A lone tryptophan marked this site on the DUF5615 domain-containing protein from a Hyphomonadaceae bacterium. It sat in an alanine-rich helix, with glycine-bearing loops and charged strands nearby.

Target sequence: MRFLVDTNLPPALATWLIARGQEARHAAVVLSPQADDRAIWAEAIATGAVVITKDSDYLDLAARVGGARVVLLRCGNLKLAPFRAWFEARWPTVEGLLDLGETALELR

Starting antibody Fv, numbered sequentially along each chain: VH: QVQLVQSGAEVKKPGSSVKVSCKASGGNFSTHPLGWVRQAPGQGLEWMGVIIPGLDFTDYPQRFQGRVTITADESTATAYMELRSLRSDDTAVYYCARTDVDPVTQKMSMYWGQGTLVTVSS VL: DIQMTQSPSSLSASVGDRVTITCRASDMIYDNLNWYQHKPGEAPKLLIYSASSLETGVPSRFSGSGSGTDFTLTINNLQPEDFATYYCQQYPVLPFSFGGGTKVEIK

The predicted pose of the binder on its target:
Amino acid sequence: MRFLVDTNLPPALATWLIARGQEARHAAVVLSPQADDRAIWAEAIATGAVVITKDSDYLDLAARVGGARVVLLRCGNLKLAPFRAWFEARWPTVEGLLDLGETALELR
Amino acid sequence: QVQLVQSGAEVKKPGSSVKVSCKASGGNFSTHPLGWVRQAPGQGLEWMGVIIPGLDFTDYPQRFQGRVTITADESTATAYMELRSLRSDDTAVYYCARTDVDPVTQKMSMYWGQGTLVTVSS
Amino acid sequence: DIQMTQSPSSLSASVGDRVTITCRASDMIYDNLNWYQHKPGEAPKLLIYSASSLETGVPSRFSGSGSGTDFTLTINNLQPEDFATYYCQQYPVLPFSFGGGTKVEIK
């Protein structure tokens, strides 16, 4: 699967996804550090990417505009190692639901 | 079935502008990218930019920034490409193209208009 | 922007030949590369998608290989209908971009 990691998430998340055999890019690298949610959503639509974000505004974009998919992380402000552990524990659920065609996921 | 129909050929003078239309039928005009590609005689294909109408989002390669404007009218399912400050090397066939990337297979498909010849001569 | 460098710009070949065309991306694109055949007066035709997958209806004498940044299109047993211009295109990053093209001509 192809993923686009939002600017407020660590670039390491893209590295972890790549290690799991996925395609992943960080929005600050492929767009800009100042990329807004509209530019990120447009990139996701155009390239078939799933947006990974902490910003619930993407749920509204998914519902109102559509054309791309989103994974919303509701993990609070974790340091990098706890964040990796949190994300990796939930990865099988994310992968399974996206494979089933889910378009908007919230992870808690 | 996606179908794209472009406006007819144009002859323009250097320094003027041209606006080519592309009417889409089939598919979802609002949420699928519609791009513009040109080919000058003896040259390759050049991507000129893209619009996503429902997001009111455009993106252009650096070499076209400031000279090209892509717009869309959702009520008529029609996109437009305007190229300003025309030069003789802007003589080309201009294509609109709808792109679609399958989120499962990651396959990119392009659906092309018939092309519009724009000739720039004095 | 991702630049696509394609070589050679042209080549001359005979029917029955094997030809090889290369394409290099300026940044990682994984296998997200299409190959198109383009003949005058027609829209470009998709040959290979995802670097190596053959489009439906395309003869098996066409094959694609590569990943990351370096890609190859191979045409075995060149036929009269294969004389055309060939383009690579990347699509994982906007703006999408094409290689400069390779014109395959009759020797």
């Amino acid at each position: 699967m192809r993923f686009l990691v939002d600017t407020n998430l660590p670039p390491a998340l893209a590295t972890w996804l790549i290690a799991r055999g996925q395609e992943a890019r960080h929005a600050a690298v492929v767009l800009s550090p100042q990329a807004d949610d509209r530019a990120i959503w447009a990139e996701a639509i155009a390239t078939g990417a799933v947006v990974i974000t902490k910003d619930s505004d993407y749920l509204d974009l998914a519902a109102r505009v559509g054309g791309a998919r989103v994974v919303l992380l509701r993990c609070g402000n974790l340091k990098l190692a706890p964040f990796r552990a949190w994300f990796e524990a939930r990865w099988p659920t994310v992968e399974g639901l996206l494979d089933l065609g889910e378009t908007a996921l919230e992870l808690r | 079935q996606v179908q794209l129909v472009q406006s007819g050929a144009e002859v323009k003078k250097p320094g003027s502008s041209v606006k080519v239309s592309c009417k889409a039928s089939g598919g979802n005009f609002s949420t699928h990218p519609l791009g513009w590609v040109r080919q000058a005689p003896g040259q390759g294909l050049e991507w000129m930019g893209v619009i996503i109408p429902g997001l009111d989002f455009t993106d252009y390669p650096q070499r076209f920034q400031g000279r090209v404007t892509i717009t869309a009218d959702e009520s008529t399912a029609t996109a437009y490409m305007e190229l300003r400050s025309l030069r003789s090397d802007d003589t080309a066939v201009y294509y609109c193209a709808r792109t679609d990337v399958d989120p499962v297979t990651q396959k990119m498909s392009m659906y092309w208009g018939q092309g519009t010849l724009v000739t720039v001569s004095s | 922007d991702i630049q696509m460098t394609q070589s050679p710009s042209s080549l001359s070949a005979s029917v029955g030949d094997r030809v090889t065309i290369t394409c290099r991306a300026s940044d990682m694109i994984y296998d997200n590369l299409n190959w198109y055949q383009h003949k005058p007066g027609e829209a470009p035709k998709l040959l290979i998608y995802s670097a190596s997958s053959l489009e439906t209806g395309v003869p098996s004498r066409f094959s694609g290989s590569g990943s990351g940044t370096d890609f190859t299109l191979t045409i075995n047993n060149l036929q009269p209908e294969d004389f055309a211009t060939y383009y690579c295109q990347q699509y994982p990053v906007l703006p999408f971009s094409f290689g400069g093209g390779t014109k395959v001509e009759i020797k």

Every structure and binding outcome here came from computation, and nothing was measured.

At the start, heavy-chain CDR-H2 lay along the target helix, with L55 against R38, W41, A42 and nearby V65. The light chain met the helix at E43 and A46 and the strands at R2, E23 and R25. Each candidate was made from the template, meaning the best design up to that point.

Binding was first examined for heavy-chain I52N/V101L with light-chain D31N, and the prediction was a large loss. Heavy-chain I52 had covered target A42 and I45, and V101 had met T47 and G48, while light-chain D31 sat near the like-charged target E23. The candidate could not be placed reliably, but a polar asparagine facing the nonpolar helix may have cost more than removing that repulsion saved.

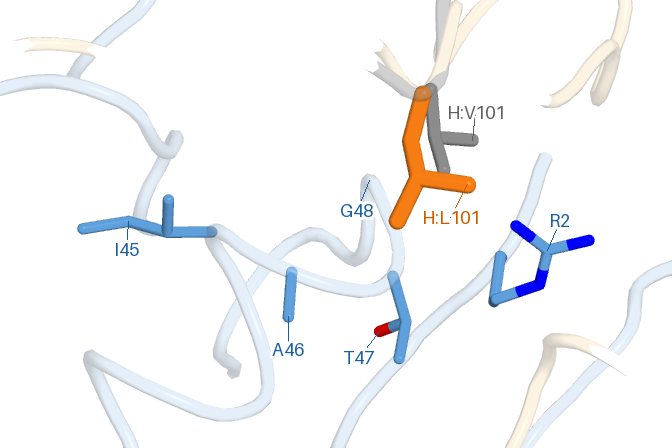
Heavy-chain V101L overlaid on the template's pose, with the old side chain gray, the new one orange, and target R2 and I45 to G48 blue. The close-ups each come from a single predicted structure, whose polar contacts are dashed; the text follows the consensus of the predictions, so the two can differ.

Owing to heavy-chain P33I/V101I with light-chain N32D, the modelled complex weakened. Heavy-chain I33 kept proline's contacts with target I45 and A46, while I101 moved from G48 toward A46. Light-chain D32 traded hydrogen bonds to target R2 and E23 for salt bridges to R2 and R25. However, light-chain M28 and V93 lost R25 and Y30 lost E23, which may have outweighed the new charge pairs.

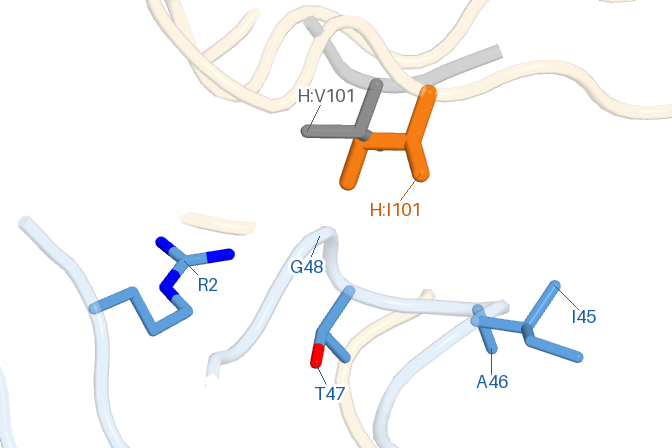
Heavy-chain V101I beside target A46, T47 and G48.

After heavy-chain F57G, the binder was predicted to hold on about as tightly as the template, which was retained. The ring's packing against target A39 and A42 vanished, along with some hydrogen bonds elsewhere, while heavy-chain P103 and V104 in CDR-H3 reached target R69 and G101. The ring appeared dispensable, perhaps because that loop compensated.

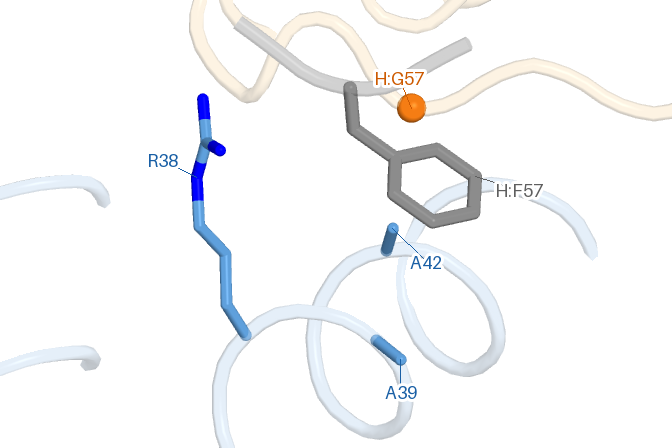
Heavy-chain F57G beside target R38, A39 and A42.

For heavy-chain P33Y/Q106P, computed binding fell far below the template's. Y33, in CDR-H1, kept target A46 but lost I45, and P106 still leaned on target R2 without glutamine's hydrogen bond. Proline has no polar side chain and restricts the backbone, so it may have suited CDR-H3 poorly, though the bulky tyrosine could equally have been responsible.

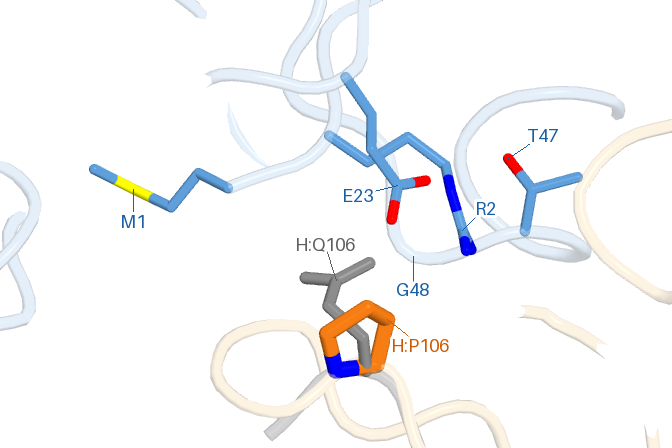
Heavy-chain Q106P beside target R2, T47 and G48.

With heavy-chain I52E/L55F and light-chain F96L, the predicted complex weakened sharply. All three original side chains had rested on the target helix, between R38 and A46, and no dependable arrangement emerged for their replacements. Burying a carboxylate against target A42 and I45 was a plausible penalty, as was crowding near W41.

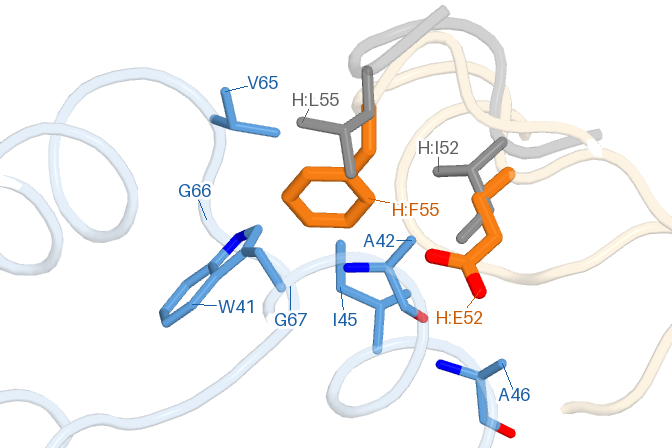
Heavy-chain I52E/L55F overlaid on the template's pose, near target W41, A42, I45 and V65.

After heavy-chain D56E with light-chain N32Q, the expected grip was about the same, and the template stayed. Heavy-chain E56 only grazed target R38, losing the backbone hydrogen bond there. Light-chain Q32 gave up bonds to target R2 and E23, resting against R2 and bonding to R25 instead. The longer side chains seemed to redistribute polar contacts without net benefit.

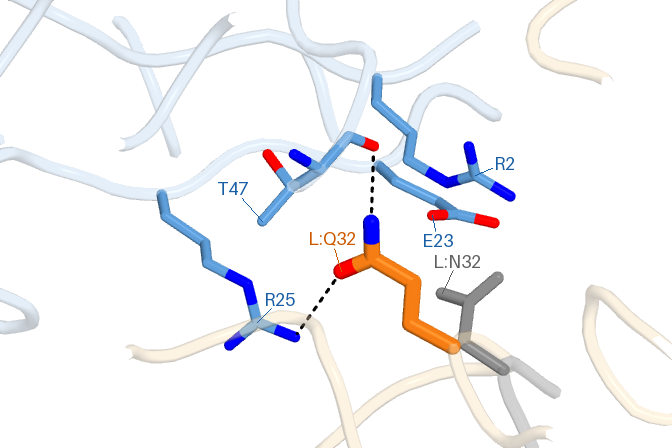
Light-chain N32Q among target R2, E23, R25 and T47.

Binding was next examined for heavy-chain T31I/I52Y with light-chain L94D, and a predicted gain made this the template. Heavy-chain Y52 covered target A42 and I45 as isoleucine had, while I31, like threonine, only skimmed the region around G67. Light-chain D94 surrendered leucine's hold on target E43 and A46. The binder shifted, so that heavy-chain P33 lost its helix packing and V101 left T47, while P103 settled against target G67 and A68 with a backbone hydrogen bond to R69. The new seating may explain the gain, but no single replacement could be credited.

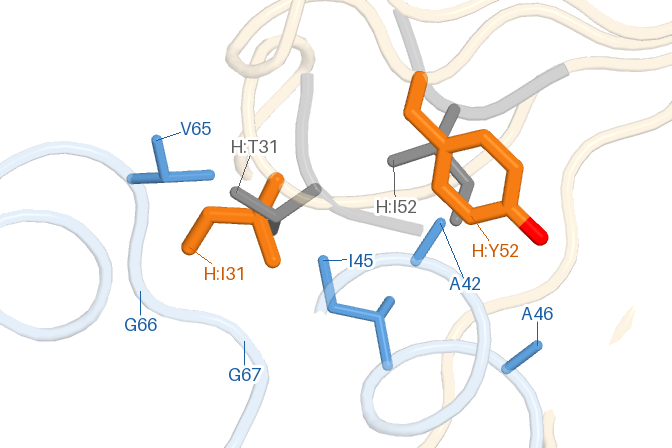
Heavy-chain T31I/I52Y beside target A42, I45 and V65 to G67.

With heavy-chain F57V and light-chain P92V, the modelled complex held as before, and neither was kept. Heavy-chain V57 touched target R38 in place of A39 and A42. In CDR-L3, light-chain V92 made only glancing contacts where proline had rested on target E43 and T47. Neither original contact seemed essential.

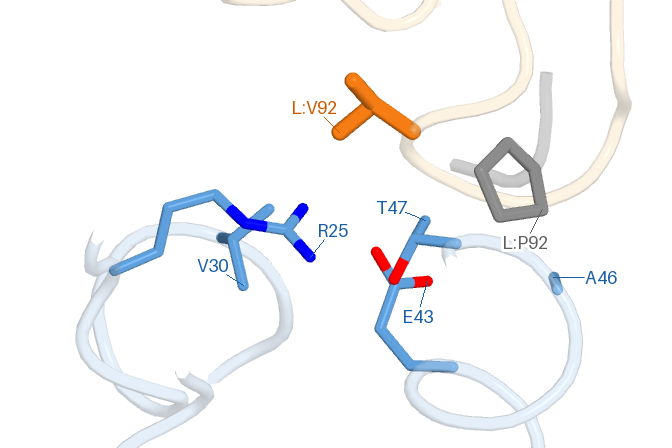
Light-chain P92V near target R25, V30, E43 and T47.

After heavy-chain L55Y with light-chain D31Q, the binder was predicted to hold on far more loosely, with no trustworthy placement. Heavy-chain L55 had fitted among target R38, W41, A42 and V65, and light-chain D31 had by now formed a salt bridge with target R2. Tyrosine may have been too large for that niche, and neutral glutamine could not preserve the charge pair.

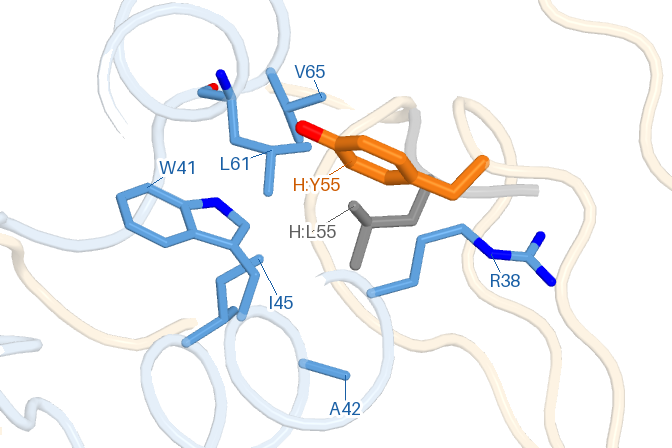
Heavy-chain L55Y overlaid on the template's pose, near target R38, W41, A42 and V65.

For heavy-chain L55G/F57Q with light-chain Y30K, the computed result was a large loss of binding, and the new contacts could not be assigned with confidence. The replacements stripped nonpolar bulk from CDR-H2 where it met the helix, and put a positive charge where light-chain Y30 had lain against target R25 and V30. Either effect could have hurt.

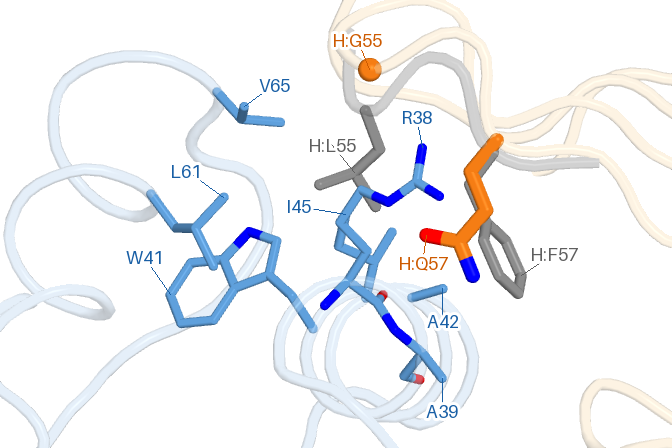
Heavy-chain L55G/F57Q overlaid on the template's pose, near target R38, A39, W41 and A42.

Owing to heavy-chain Y52V/Q106L, the predicted complex weakened. The short valine scarcely reached target A42 and I45, and L106 kept glutamine's packing against target R2 and G48 but could not bond to the G48 backbone. Heavy-chain P33 regained the helix while P103 lost G67 and A68, suggesting that the newer seating was partly undone.

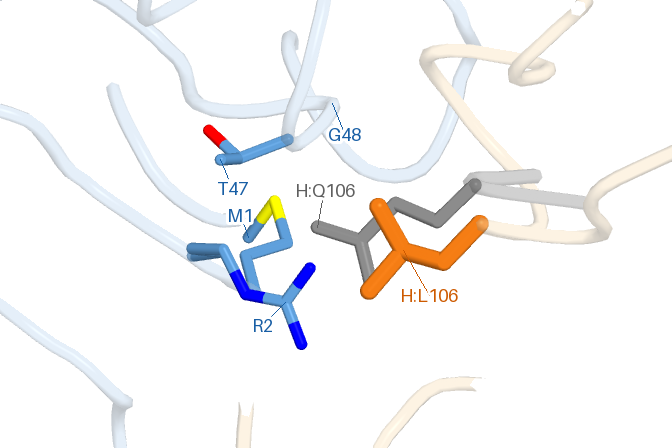
Heavy-chain Q106L beside target M1, R2, T47 and G48.

After heavy-chain I31L/F57L with light-chain N32K, the modelled hold was looser than the template's. Heavy-chain L31 made firmer contact with target G66, and L57 exchanged A39 and A42 for R38. Light-chain K32 formed a salt bridge with target E43, which asparagine had only brushed. These contacts did not explain the loss.

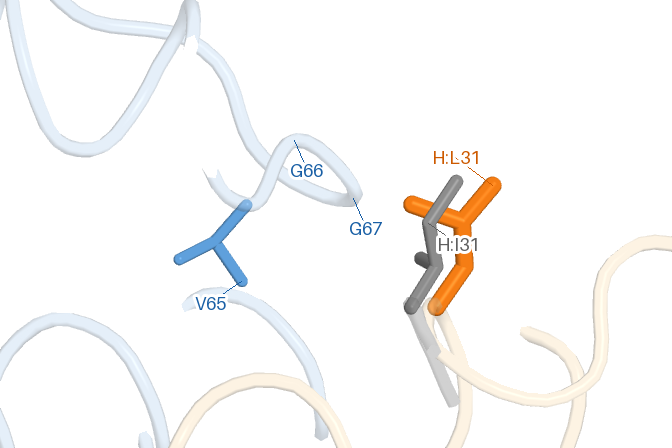
Heavy-chain I31L beside target V65, G66 and G67.

Binding was examined for heavy-chain I31P/P33T/F57W, and the prediction was a loss. Both CDR-H1 positions lost their faint contacts, while W57 added target R38 to A39 and A42. The binder moved, breaking the bond from heavy-chain Q106 to target G48. Relocating a proline may have reshaped CDR-H1 more than the larger ring could offset.

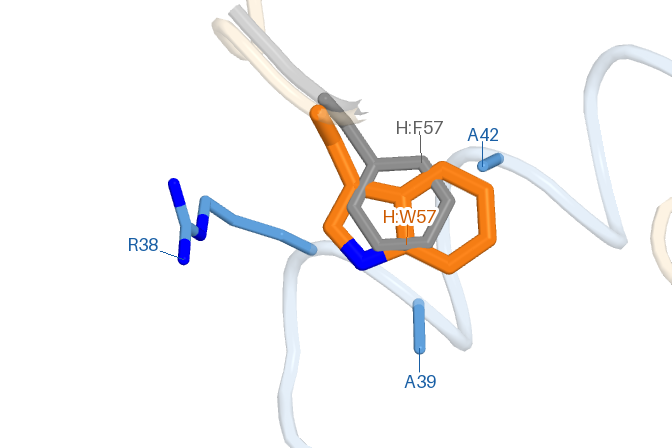
Heavy-chain F57W beside target R38, A39 and A42.

Owing to light-chain P92H alone, the computed complex strengthened, and this became the template. Proline had lain against target E43 and T47, whereas histidine lay against R25 and V30 and hydrogen-bonded to R25. Its ring offers both a flat face and a nitrogen that can accept a hydrogen bond, which probably suited an arginine beside a valine. Light-chain N32 also regained its bond to target R2.

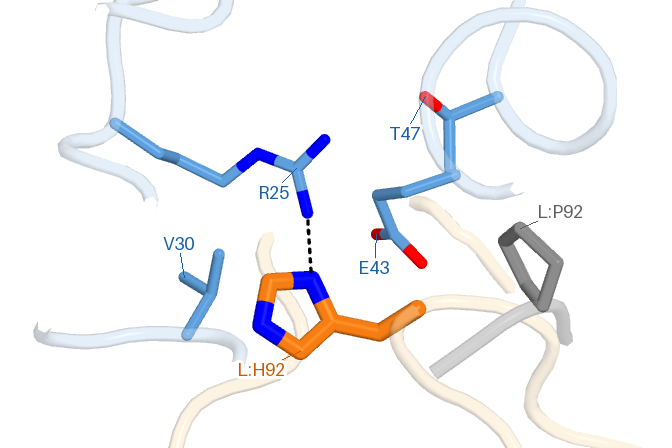
Light-chain P92H near target R25, V30, E43 and T47, with the old binder overlaid on the new pose.

After heavy-chain Y52L/G54L with light-chain F96Q, the binder was expected to hold on far more loosely. Heavy-chain L52 kept target A42 but lost I45, while L54 pressed on V65, which glycine had hardly reached. Light-chain Q96 lost the ring's contact with target A46, and H92 lost its bond to R25. Poorer coverage of the helix, or losing a flexible glycine from CDR-H2, could have been responsible.

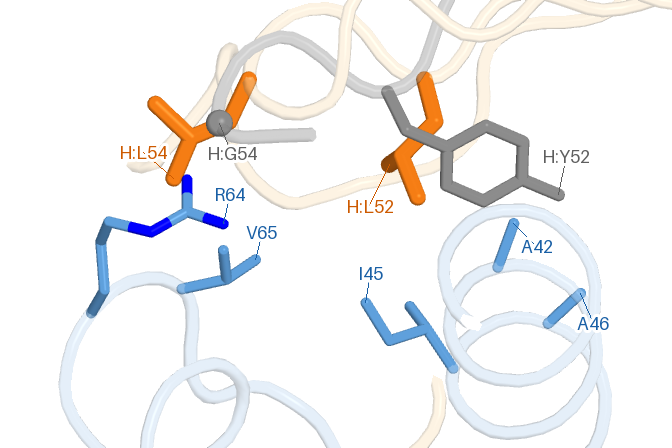
Heavy-chain Y52L/G54L beside target A42, I45, A46 and V65.

For light-chain N32G/Y91W, the result was a gain in predicted binding, and both were carried forward. Y91 had rested on target T47, whereas W91 hydrogen-bonded to the backbone of A46. G32 gave up the bond to target R2, but heavy-chain Y52 gained A46 and light-chain V93 gained V30. Glycine may have made room for the indole, although the two replacements were not separated.

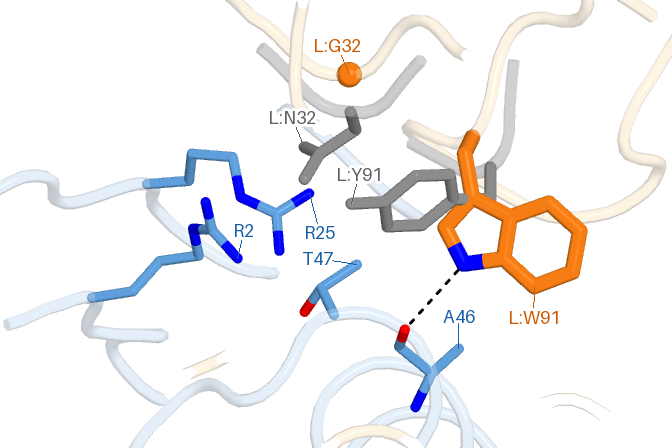
Light-chain N32G/Y91W among target R2, R25, A46 and T47.

With light-chain W91E, the modelled complex weakened greatly. Glutamate lost the bond to target A46 and merely grazed T47. Light-chain H92 and V93 came off target V30, F96 came off A46, and D94 approached the like-charged E43. The indole therefore seemed both to donate a hydrogen bond and to brace CDR-L3, jobs that a carboxylate could not take over.

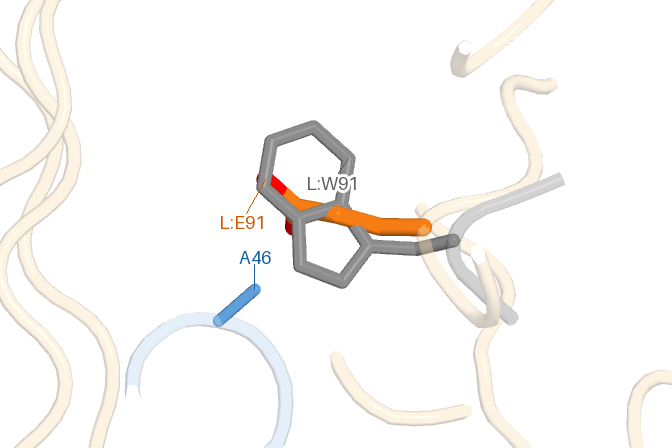
Light-chain W91E beside target A46.

After light-chain Y30F, the predicted hold was about as tight as the template's, and tyrosine stayed. Without the hydroxyl, this CDR-L1 ring no longer rested consistently against target R25. That contact apparently mattered little, perhaps because light-chain H92 already engaged the same arginine.

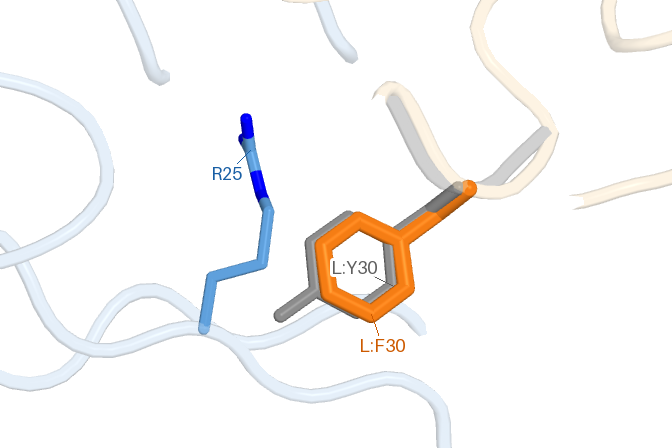
Light-chain Y30F beside target R25.

The best design overall carried heavy-chain T31I/I52Y and light-chain N32G/Y91W/P92H/L94D. It was predicted to bind far better than the starting Fv, with a confidently modelled interface.

Final sequence: VH: QVQLVQSGAEVKKPGSSVKVSCKASGGNFSIHPLGWVRQAPGQGLEWMGVIYPGLDFTDYPQRFQGRVTITADESTATAYMELRSLRSDDTAVYYCARTDVDPVTQKMSMYWGQGTLVTVSS VL: DIQMTQSPSSLSASVGDRVTITCRASDMIYDGLNWYQHKPGEAPKLLIYSASSLETGVPSRFSGSGSGTDFTLTINNLQPEDFATYYCQQWHVDPFSFGGGTKVEIK

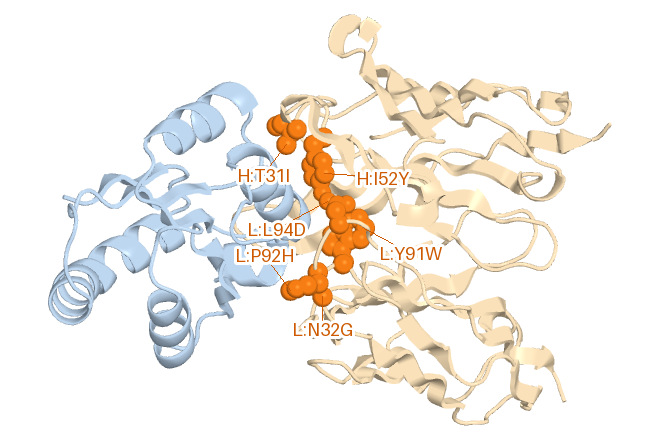
The whole final complex, with the target pale blue, the binder pale orange and side chains that differ from the start as orange spheres.

Taken together, the predictions favored nonpolar cover for the target helix: a tyrosine at heavy-chain 52 over A42, I45 and A46, a leucine at heavy-chain 55 beside W41 and V65, and a phenylalanine at light-chain 96 on A46. Around that patch they favored polar anchors, from heavy-chain Q106 to the target G48 backbone, from the heavy-chain P103 backbone to R69, and from light-chain D31 to R2. These preferences rested on grouped replacements or on contacts alone. The cleanest evidence lay in CDR-L3, which favored rings able to form hydrogen bonds, with light-chain W91 at the target A46 backbone and H92 at R25.

The predictions tolerated losing the heavy-chain F57 ring or the light-chain Y30 hydroxyl. They disfavored glutamate at light-chain 91 and, always alongside other replacements, small or strongly polar residues at heavy-chain 52, aromatics or glycine at heavy-chain 55, and nonpolar residues at heavy-chain 106. Candidates with either charge at light-chain 32 also fared worse, even though they formed new salt bridges.